User: A tryptophan closes the sequence of my target, a group-specific protein from Bacillaceae. What does the site around it want from an antibody Fv?

Target: MTQRYFLAAKKRLPIGIFGRKETKRVERDKAFLGSELDFAAIVVREIKKTEIPSHLRNPFCVSITPEGGQFKNGCETNLKCLQLLFNYIQDMKDELFTLEFYTAWYGEENNPVSNYSELNFKDLVSPLQLILADREYVLLTKKDW

Starting Fv: VH: QVQLQESGPGLVKPSETLSLTCTVSGFPVSKSAWHWVRQAPGKGLEWLGVIMPDGKTSYNTPFTSRLTISVDTSKNQFSLKLSSVTAADTAVYYCARHKDSALVHWGQGTLVTVSS VL: EIVLTQSPDFQSVTPKEKVTITCRASQSVEMFLHWYQQKPDQSPKLLIKHGQFLESGIPSRFSGSGSGTDFTLTINSLEAEDAATYYCQQSDELPLTFGQGTKLEIK

Reply: That tryptophan, Trp145, lies between the heavy and light chains, beside target strands and loops that the Fv also covers. All structures and binding outcomes here are computed, with no experiment behind them. Numbering is sequential along each chain; H: and L: mark antibody residues, and unprefixed ones are the target's.

User: Relative to the start, is L:Phe53→Tyr/L:Glu93→Trp a tighter or looser binder?

Reply: Much looser, by prediction. L:Phe53 in CDR-L2 rests against Val113, Tyr116 and Tyr137, while L:Glu93 in CDR-L3 grazes Trp145. The candidate cannot be placed reliably, so neither the added hydroxyl nor the bulky indole can be singled out.

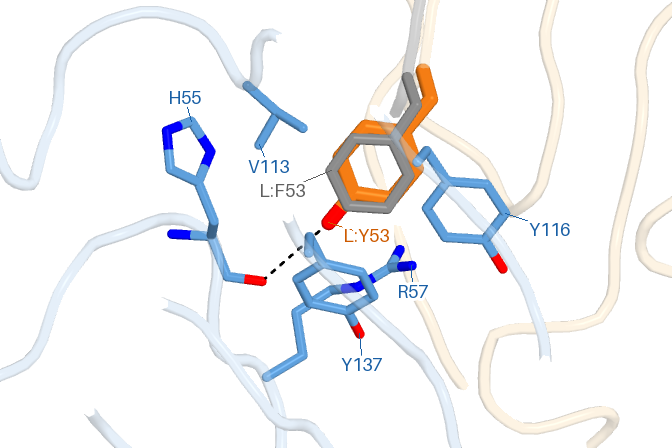
L:Phe53→Tyr near Val113, Tyr116 and Tyr137, with the old side chain gray, the new orange and the target's residues blue. Dashes in these pictures mark polar contacts in a single prediction; the description keeps to bonds found in a majority of the models.

User: Is H:His98→Asn a weaker or stronger partner?

Reply: Weaker, the prediction suggests. H:His98 in CDR-H3 lies against Trp145. The smaller amide may support the indole less well here, but there is no dependable structure to confirm it.

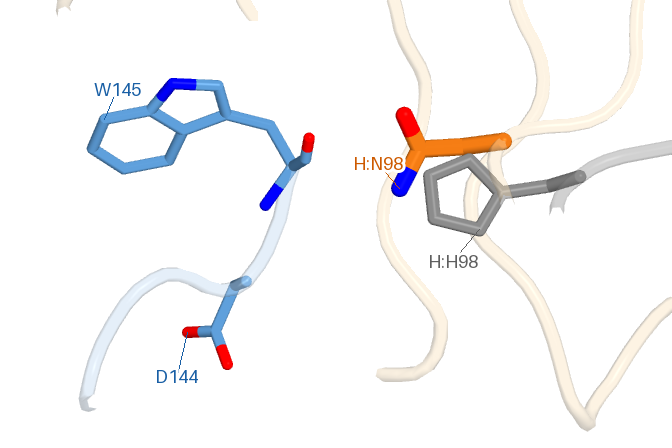
H:His98→Asn beside Asp144 and Trp145.

User: Characterise the outcome of H:Met52→Val.

Reply: Severely impaired binding is predicted. H:Met52 in CDR-H2 also touches Trp145. Valine is shorter and branched, but its placement is uncertain, leaving the loss unexplained.

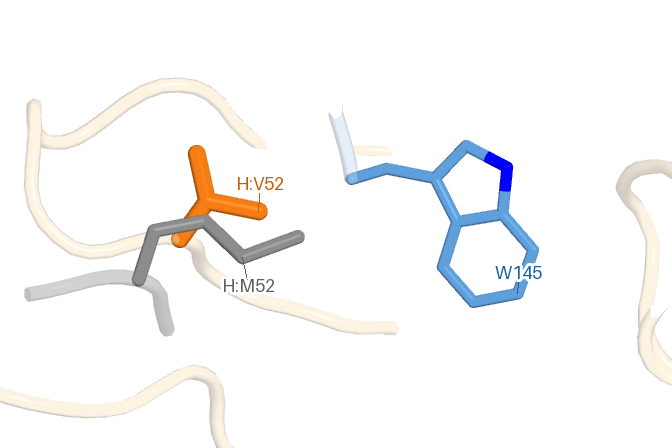
H:Met52→Val beside Trp145.

User: Does H:Ala33→Lys/L:Asp92→Asn bind more tightly or loosely?

Reply: More tightly, as modelled, and it becomes the working design. In CDR-H1, where alanine makes no lasting contact, lysine lies along Trp145 and hydrogen-bonds to its backbone. L:Asn92 in CDR-L3 brushes Lys143 and Trp145, as aspartate does, and also Phe97. Elsewhere, H:Ser101 gains a hydrogen bond to Lys143, and L:Glu30 meets Phe97. Lysine's reach looks useful, but this candidate cannot divide the credit.

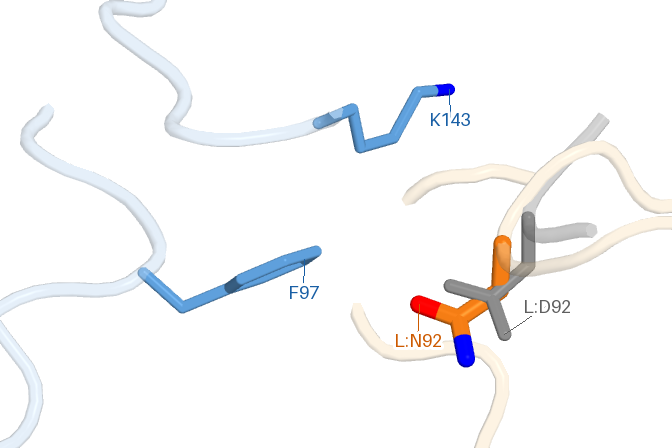
L:Asp92→Asn near Phe97 and Lys143.

User: Against that working design, is H:Met52→Trp weaker or stronger?

Reply: Apparently neither, by prediction. Tryptophan takes over methionine's contact with Trp145, and backbone hydrogen bonds join H:Ser101 to Glu118 and L:Ser91 to Trp145, without clear benefit. Methionine stays.

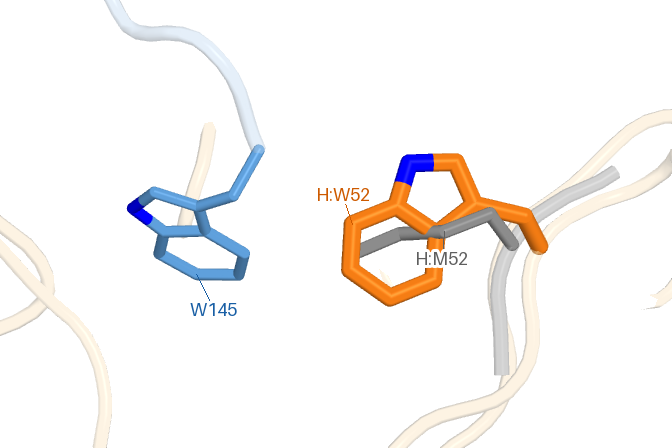
H:Met52→Trp beside Trp145.

User: How does H:Met52→Gly affect binding?

Reply: Predicted binding is about unchanged, although glycine gives up the Trp145 contact. Methionine stays but seems dispensable here. Valine's loss comes in a design lacking H:Lys33 and L:Asn92, so it may reflect that setting or valine's shape.

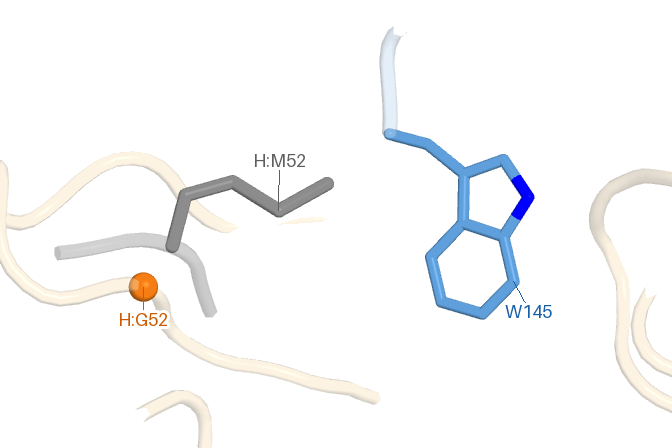
H:Met52→Gly beside Trp145.

User: Is H:Asp100→Ala tighter or looser?

Reply: Looser, as computed. This CDR-H3 aspartate lies along Tyr116, Ser117 and Glu118 and hydrogen-bonds to the Glu118 backbone. Alanine keeps the packing but cannot make that bond, which probably explains the cost. L:Met31 also loses Leu139.

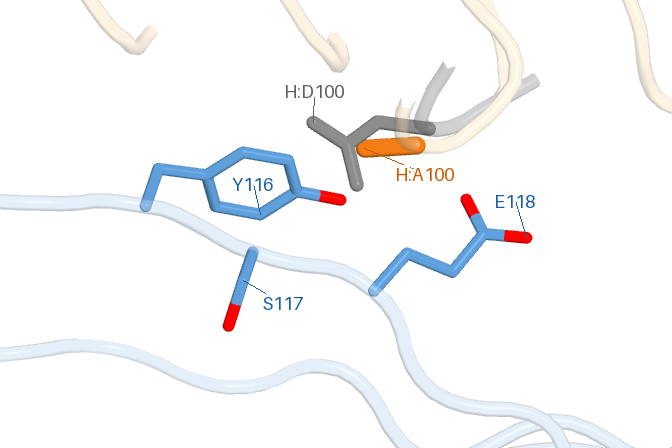
H:Asp100→Ala along Tyr116, Ser117 and Glu118.

User: Is H:Asp100→Leu/L:Met31→Asn a weaker or stronger partner?

Reply: Far weaker in the prediction, with no trustworthy bound arrangement. Leucine lacks aspartate's hydrogen-bonding oxygens, while asparagine shortens a CDR-L1 side chain that spans Arg57, Glu100 and Leu139. Either or both could be responsible.

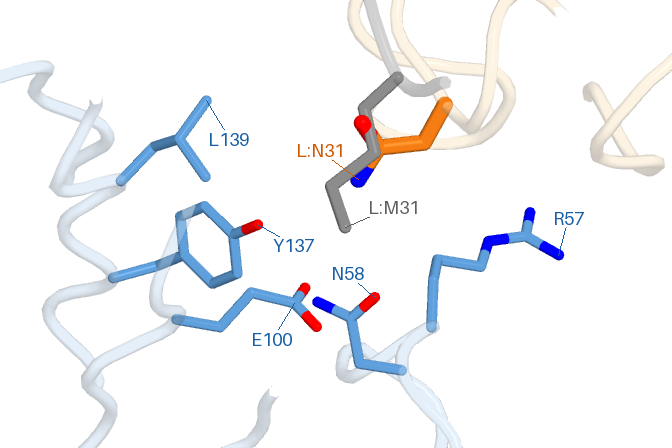
L:Met31→Asn near Arg57, Glu100 and Leu139.

User: Characterise L:Gly51→Arg/L:Gln52→Phe.

Reply: Impaired binding is expected. In CDR-L2, arginine presses against Arg57, which glycine only skims, but phenylalanine loses glutamine's hydrogen bond to the His55 backbone and most of its Arg57 contact. L:Met31 slips from Arg57 and Glu100, and L:Glu30 from Phe97. The added bulk seems a poor trade for that polar fit.

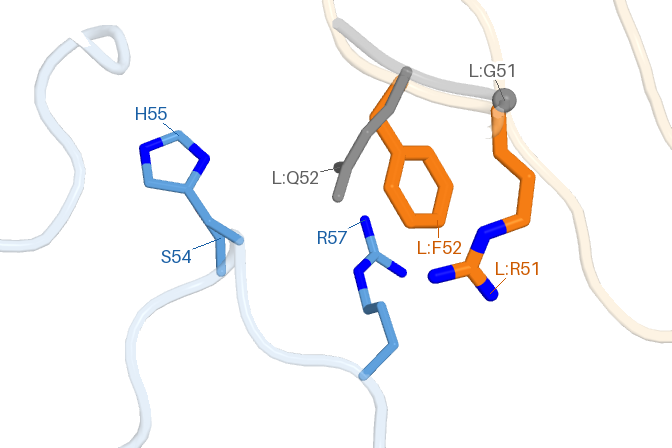
L:Gly51→Arg/L:Gln52→Phe near Ser54, His55 and Arg57.

User: Does L:Met31→Glu tighten or loosen binding?

Reply: Neither; predicted affinity roughly matches the working design, which stays. Glutamate keeps the Arg57 contact and forms a salt bridge with Lys10, but gives up Glu100 and Leu139, while L:Glu30 leaves Phe97. Gain and losses plausibly cancel.

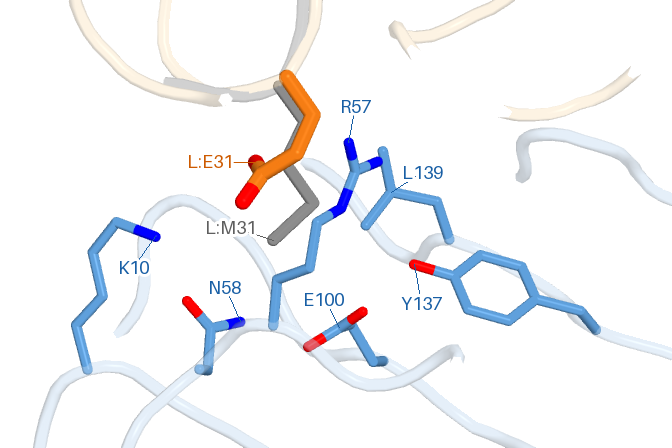
L:Met31→Glu among Lys10, Arg57, Glu100 and Leu139.

User: Is H:Asp100→Gly weaker or stronger?

Reply: Weaker, it appears from the model. Glycine keeps only a faint touch on Glu118, and L:Glu30 again leaves Phe97. Alanine, leucine and glycine all lack a side chain that can accept the strand's backbone hydrogen bond, suggesting that this is aspartate's contribution.

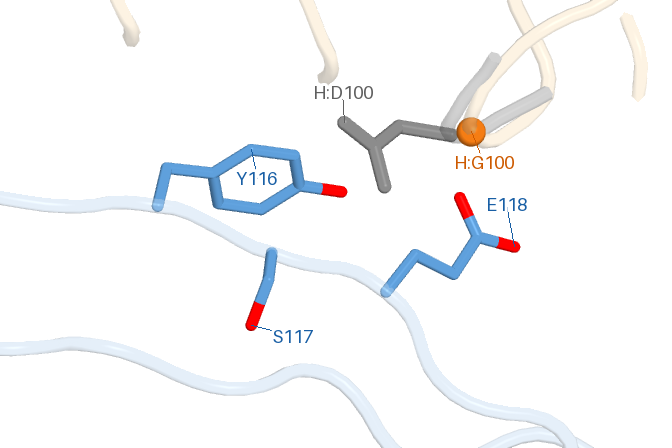
H:Asp100→Gly along Tyr116, Ser117 and Glu118.

User: What is the outcome of H:His98→Asn in the current working design?

Reply: Improved binding is predicted, and the substitution is carried forward. Asparagine hardly meets Trp145, unlike histidine, but H:His35 and H:Ser101 now close against that residue, and L:Phe32 reaches Thr141. The same substitution hurts the starting design. Perhaps, with H:Lys33 and L:Asn92 present, Trp145 is held well enough that a smaller neighbour lets it settle.

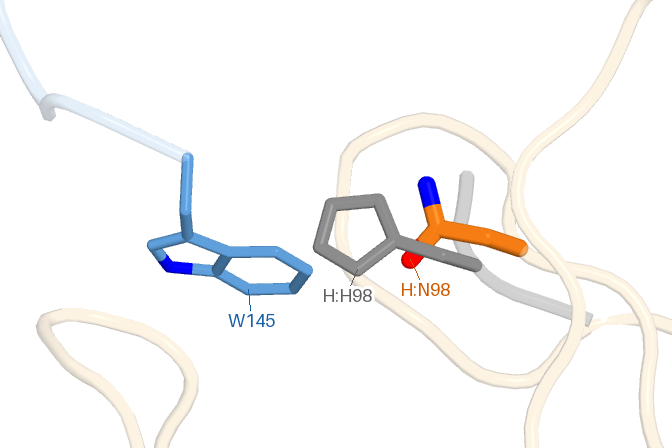
H:His98→Asn beside Trp145.

User: Is L:Met31→Arg/L:Phe32→Val tighter or looser?

Reply: Much looser, by prediction. L:Phe32 in CDR-L1 covers Thr98, Glu118, Leu139, Thr141 and Lys143, whereas valine scarcely reaches Lys143. Arginine hydrogen-bonds to the His55 backbone but puts positive charge beside Arg57, where methionine is neutral. H:His35 and H:Ser101 also leave Trp145. Lost packing and repulsion may both contribute, despite new contacts with Tyr116.

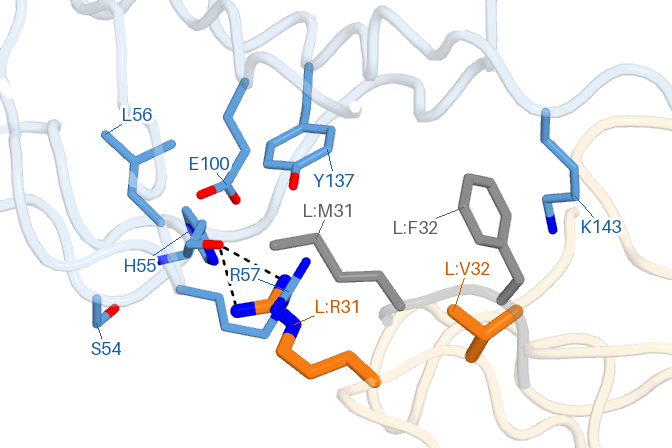
L:Met31→Arg/L:Phe32→Val near His55, Arg57 and Lys143.

User: Is L:Glu30→Asp a weaker or stronger partner?

Reply: Stronger, as modelled, so it joins the working design. Aspartate preserves this CDR-L1 position's salt bridge with Lys10 and contact with Phe97, and adds packing and a hydrogen bond at Thr98. L:Phe32 and L:Asn92 also settle against Phe97. The same charge on a shorter side chain apparently allows a closer fit.

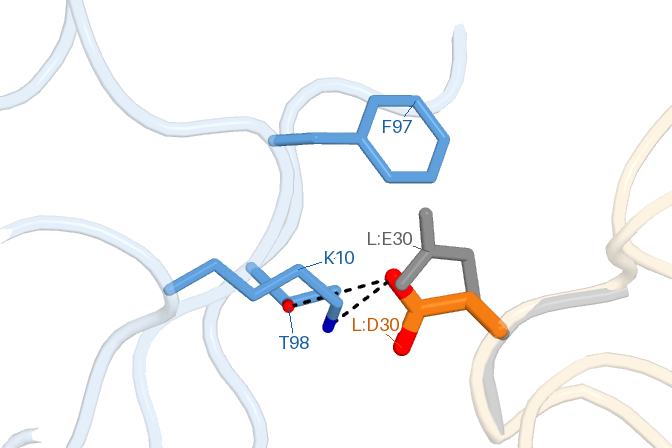
L:Glu30→Asp near Lys10, Phe97 and Thr98.

User: Characterise H:Lys33→Ala.

Reply: Predicted binding is greatly impaired. Alanine loses both the packing and the backbone hydrogen bond at Trp145. H:His35 and H:Ser101 let go of that residue too, and H:Ser101 loses its bond to Lys143. New Tyr116 contacts do not compensate. This reversal isolates the lysine, showing that the working design depends on it.

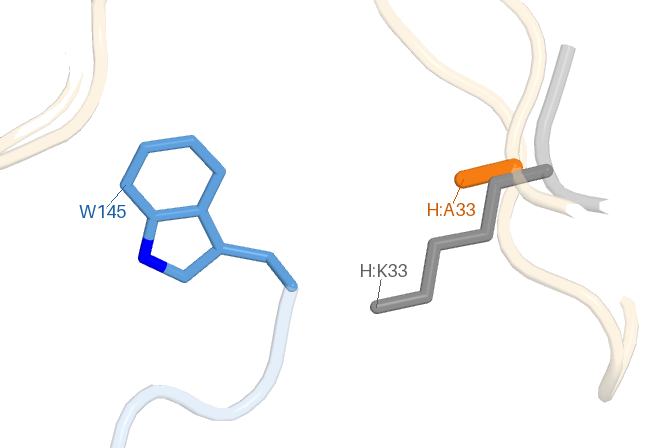
H:Lys33→Ala beside Trp145.

User: Is H:Lys33→Ser tighter or looser?

Reply: Much looser, as computed. Serine hydrogen-bonds to the Asp144 backbone instead of holding Trp145. H:Ser101 leaves Trp145, and L:Asp30 loses its Phe97 contact and Thr98 bond. Polarity alone seems insufficient; lysine's length, and perhaps its charge, appear to matter.

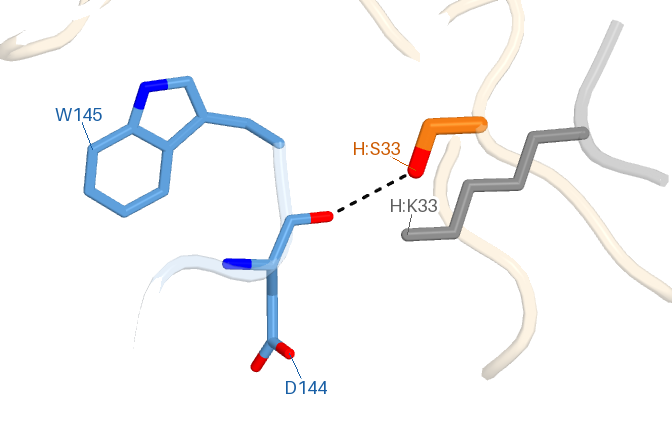
H:Lys33→Ser beside Asp144 and Trp145.

User: Which design comes out best overall?

Reply: The one carrying H:Ala33→Lys/H:His98→Asn/L:Glu30→Asp/L:Asp92→Asn. It is predicted to bind far better than the start, with a confidently modelled interface.

Final Fv: VH: QVQLQESGPGLVKPSETLSLTCTVSGFPVSKSKWHWVRQAPGKGLEWLGVIMPDGKTSYNTPFTSRLTISVDTSKNQFSLKLSSVTAADTAVYYCARNKDSALVHWGQGTLVTVSS VL: EIVLTQSPDFQSVTPKEKVTITCRASQSVDMFLHWYQQKPDQSPKLLIKHGQFLESGIPSRFSGSGSGTDFTLTINSLEAEDAATYYCQQSNELPLTFGQGTKLEIK

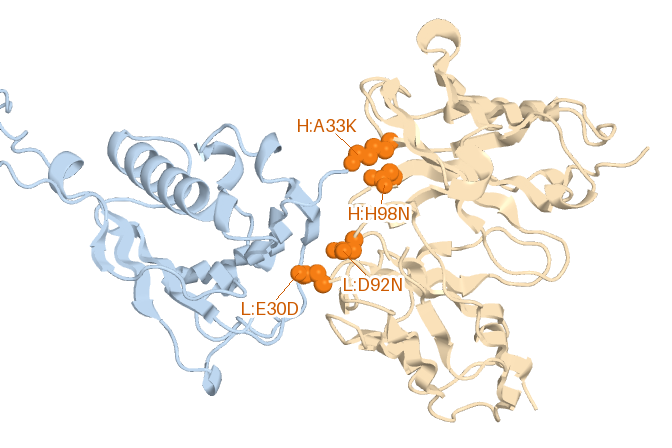
The whole final complex, with the target pale blue, the antibody pale orange and side chains that differ from the start as orange spheres.

User: So what does this target want from a binder?

Reply: The predictions favor enclosing Trp145, with the long H:Lys33 bonding to its backbone and H:His35, H:Ser101, L:Ser91, L:Leu94 and L:Leu96 around it. The smaller H:Asn98 helps only in the design that already has H:Lys33 and L:Asn92, a setting in which H:Met52 also tolerates tryptophan or glycine.

Elsewhere they favor two short acidic side chains: H:Asp100 for the Glu118 backbone, and L:Asp30 for Lys10 and Thr98. Keeping the aromatic L:Phe32 and L:Phe53 over the strands and the polar L:Gln52 at His55 also looks sensible, though that evidence comes from paired substitutions.

They argue against shortening H:Lys33, removing the carboxylate of H:Asp100 and, more tentatively, placing arginine beside Arg57.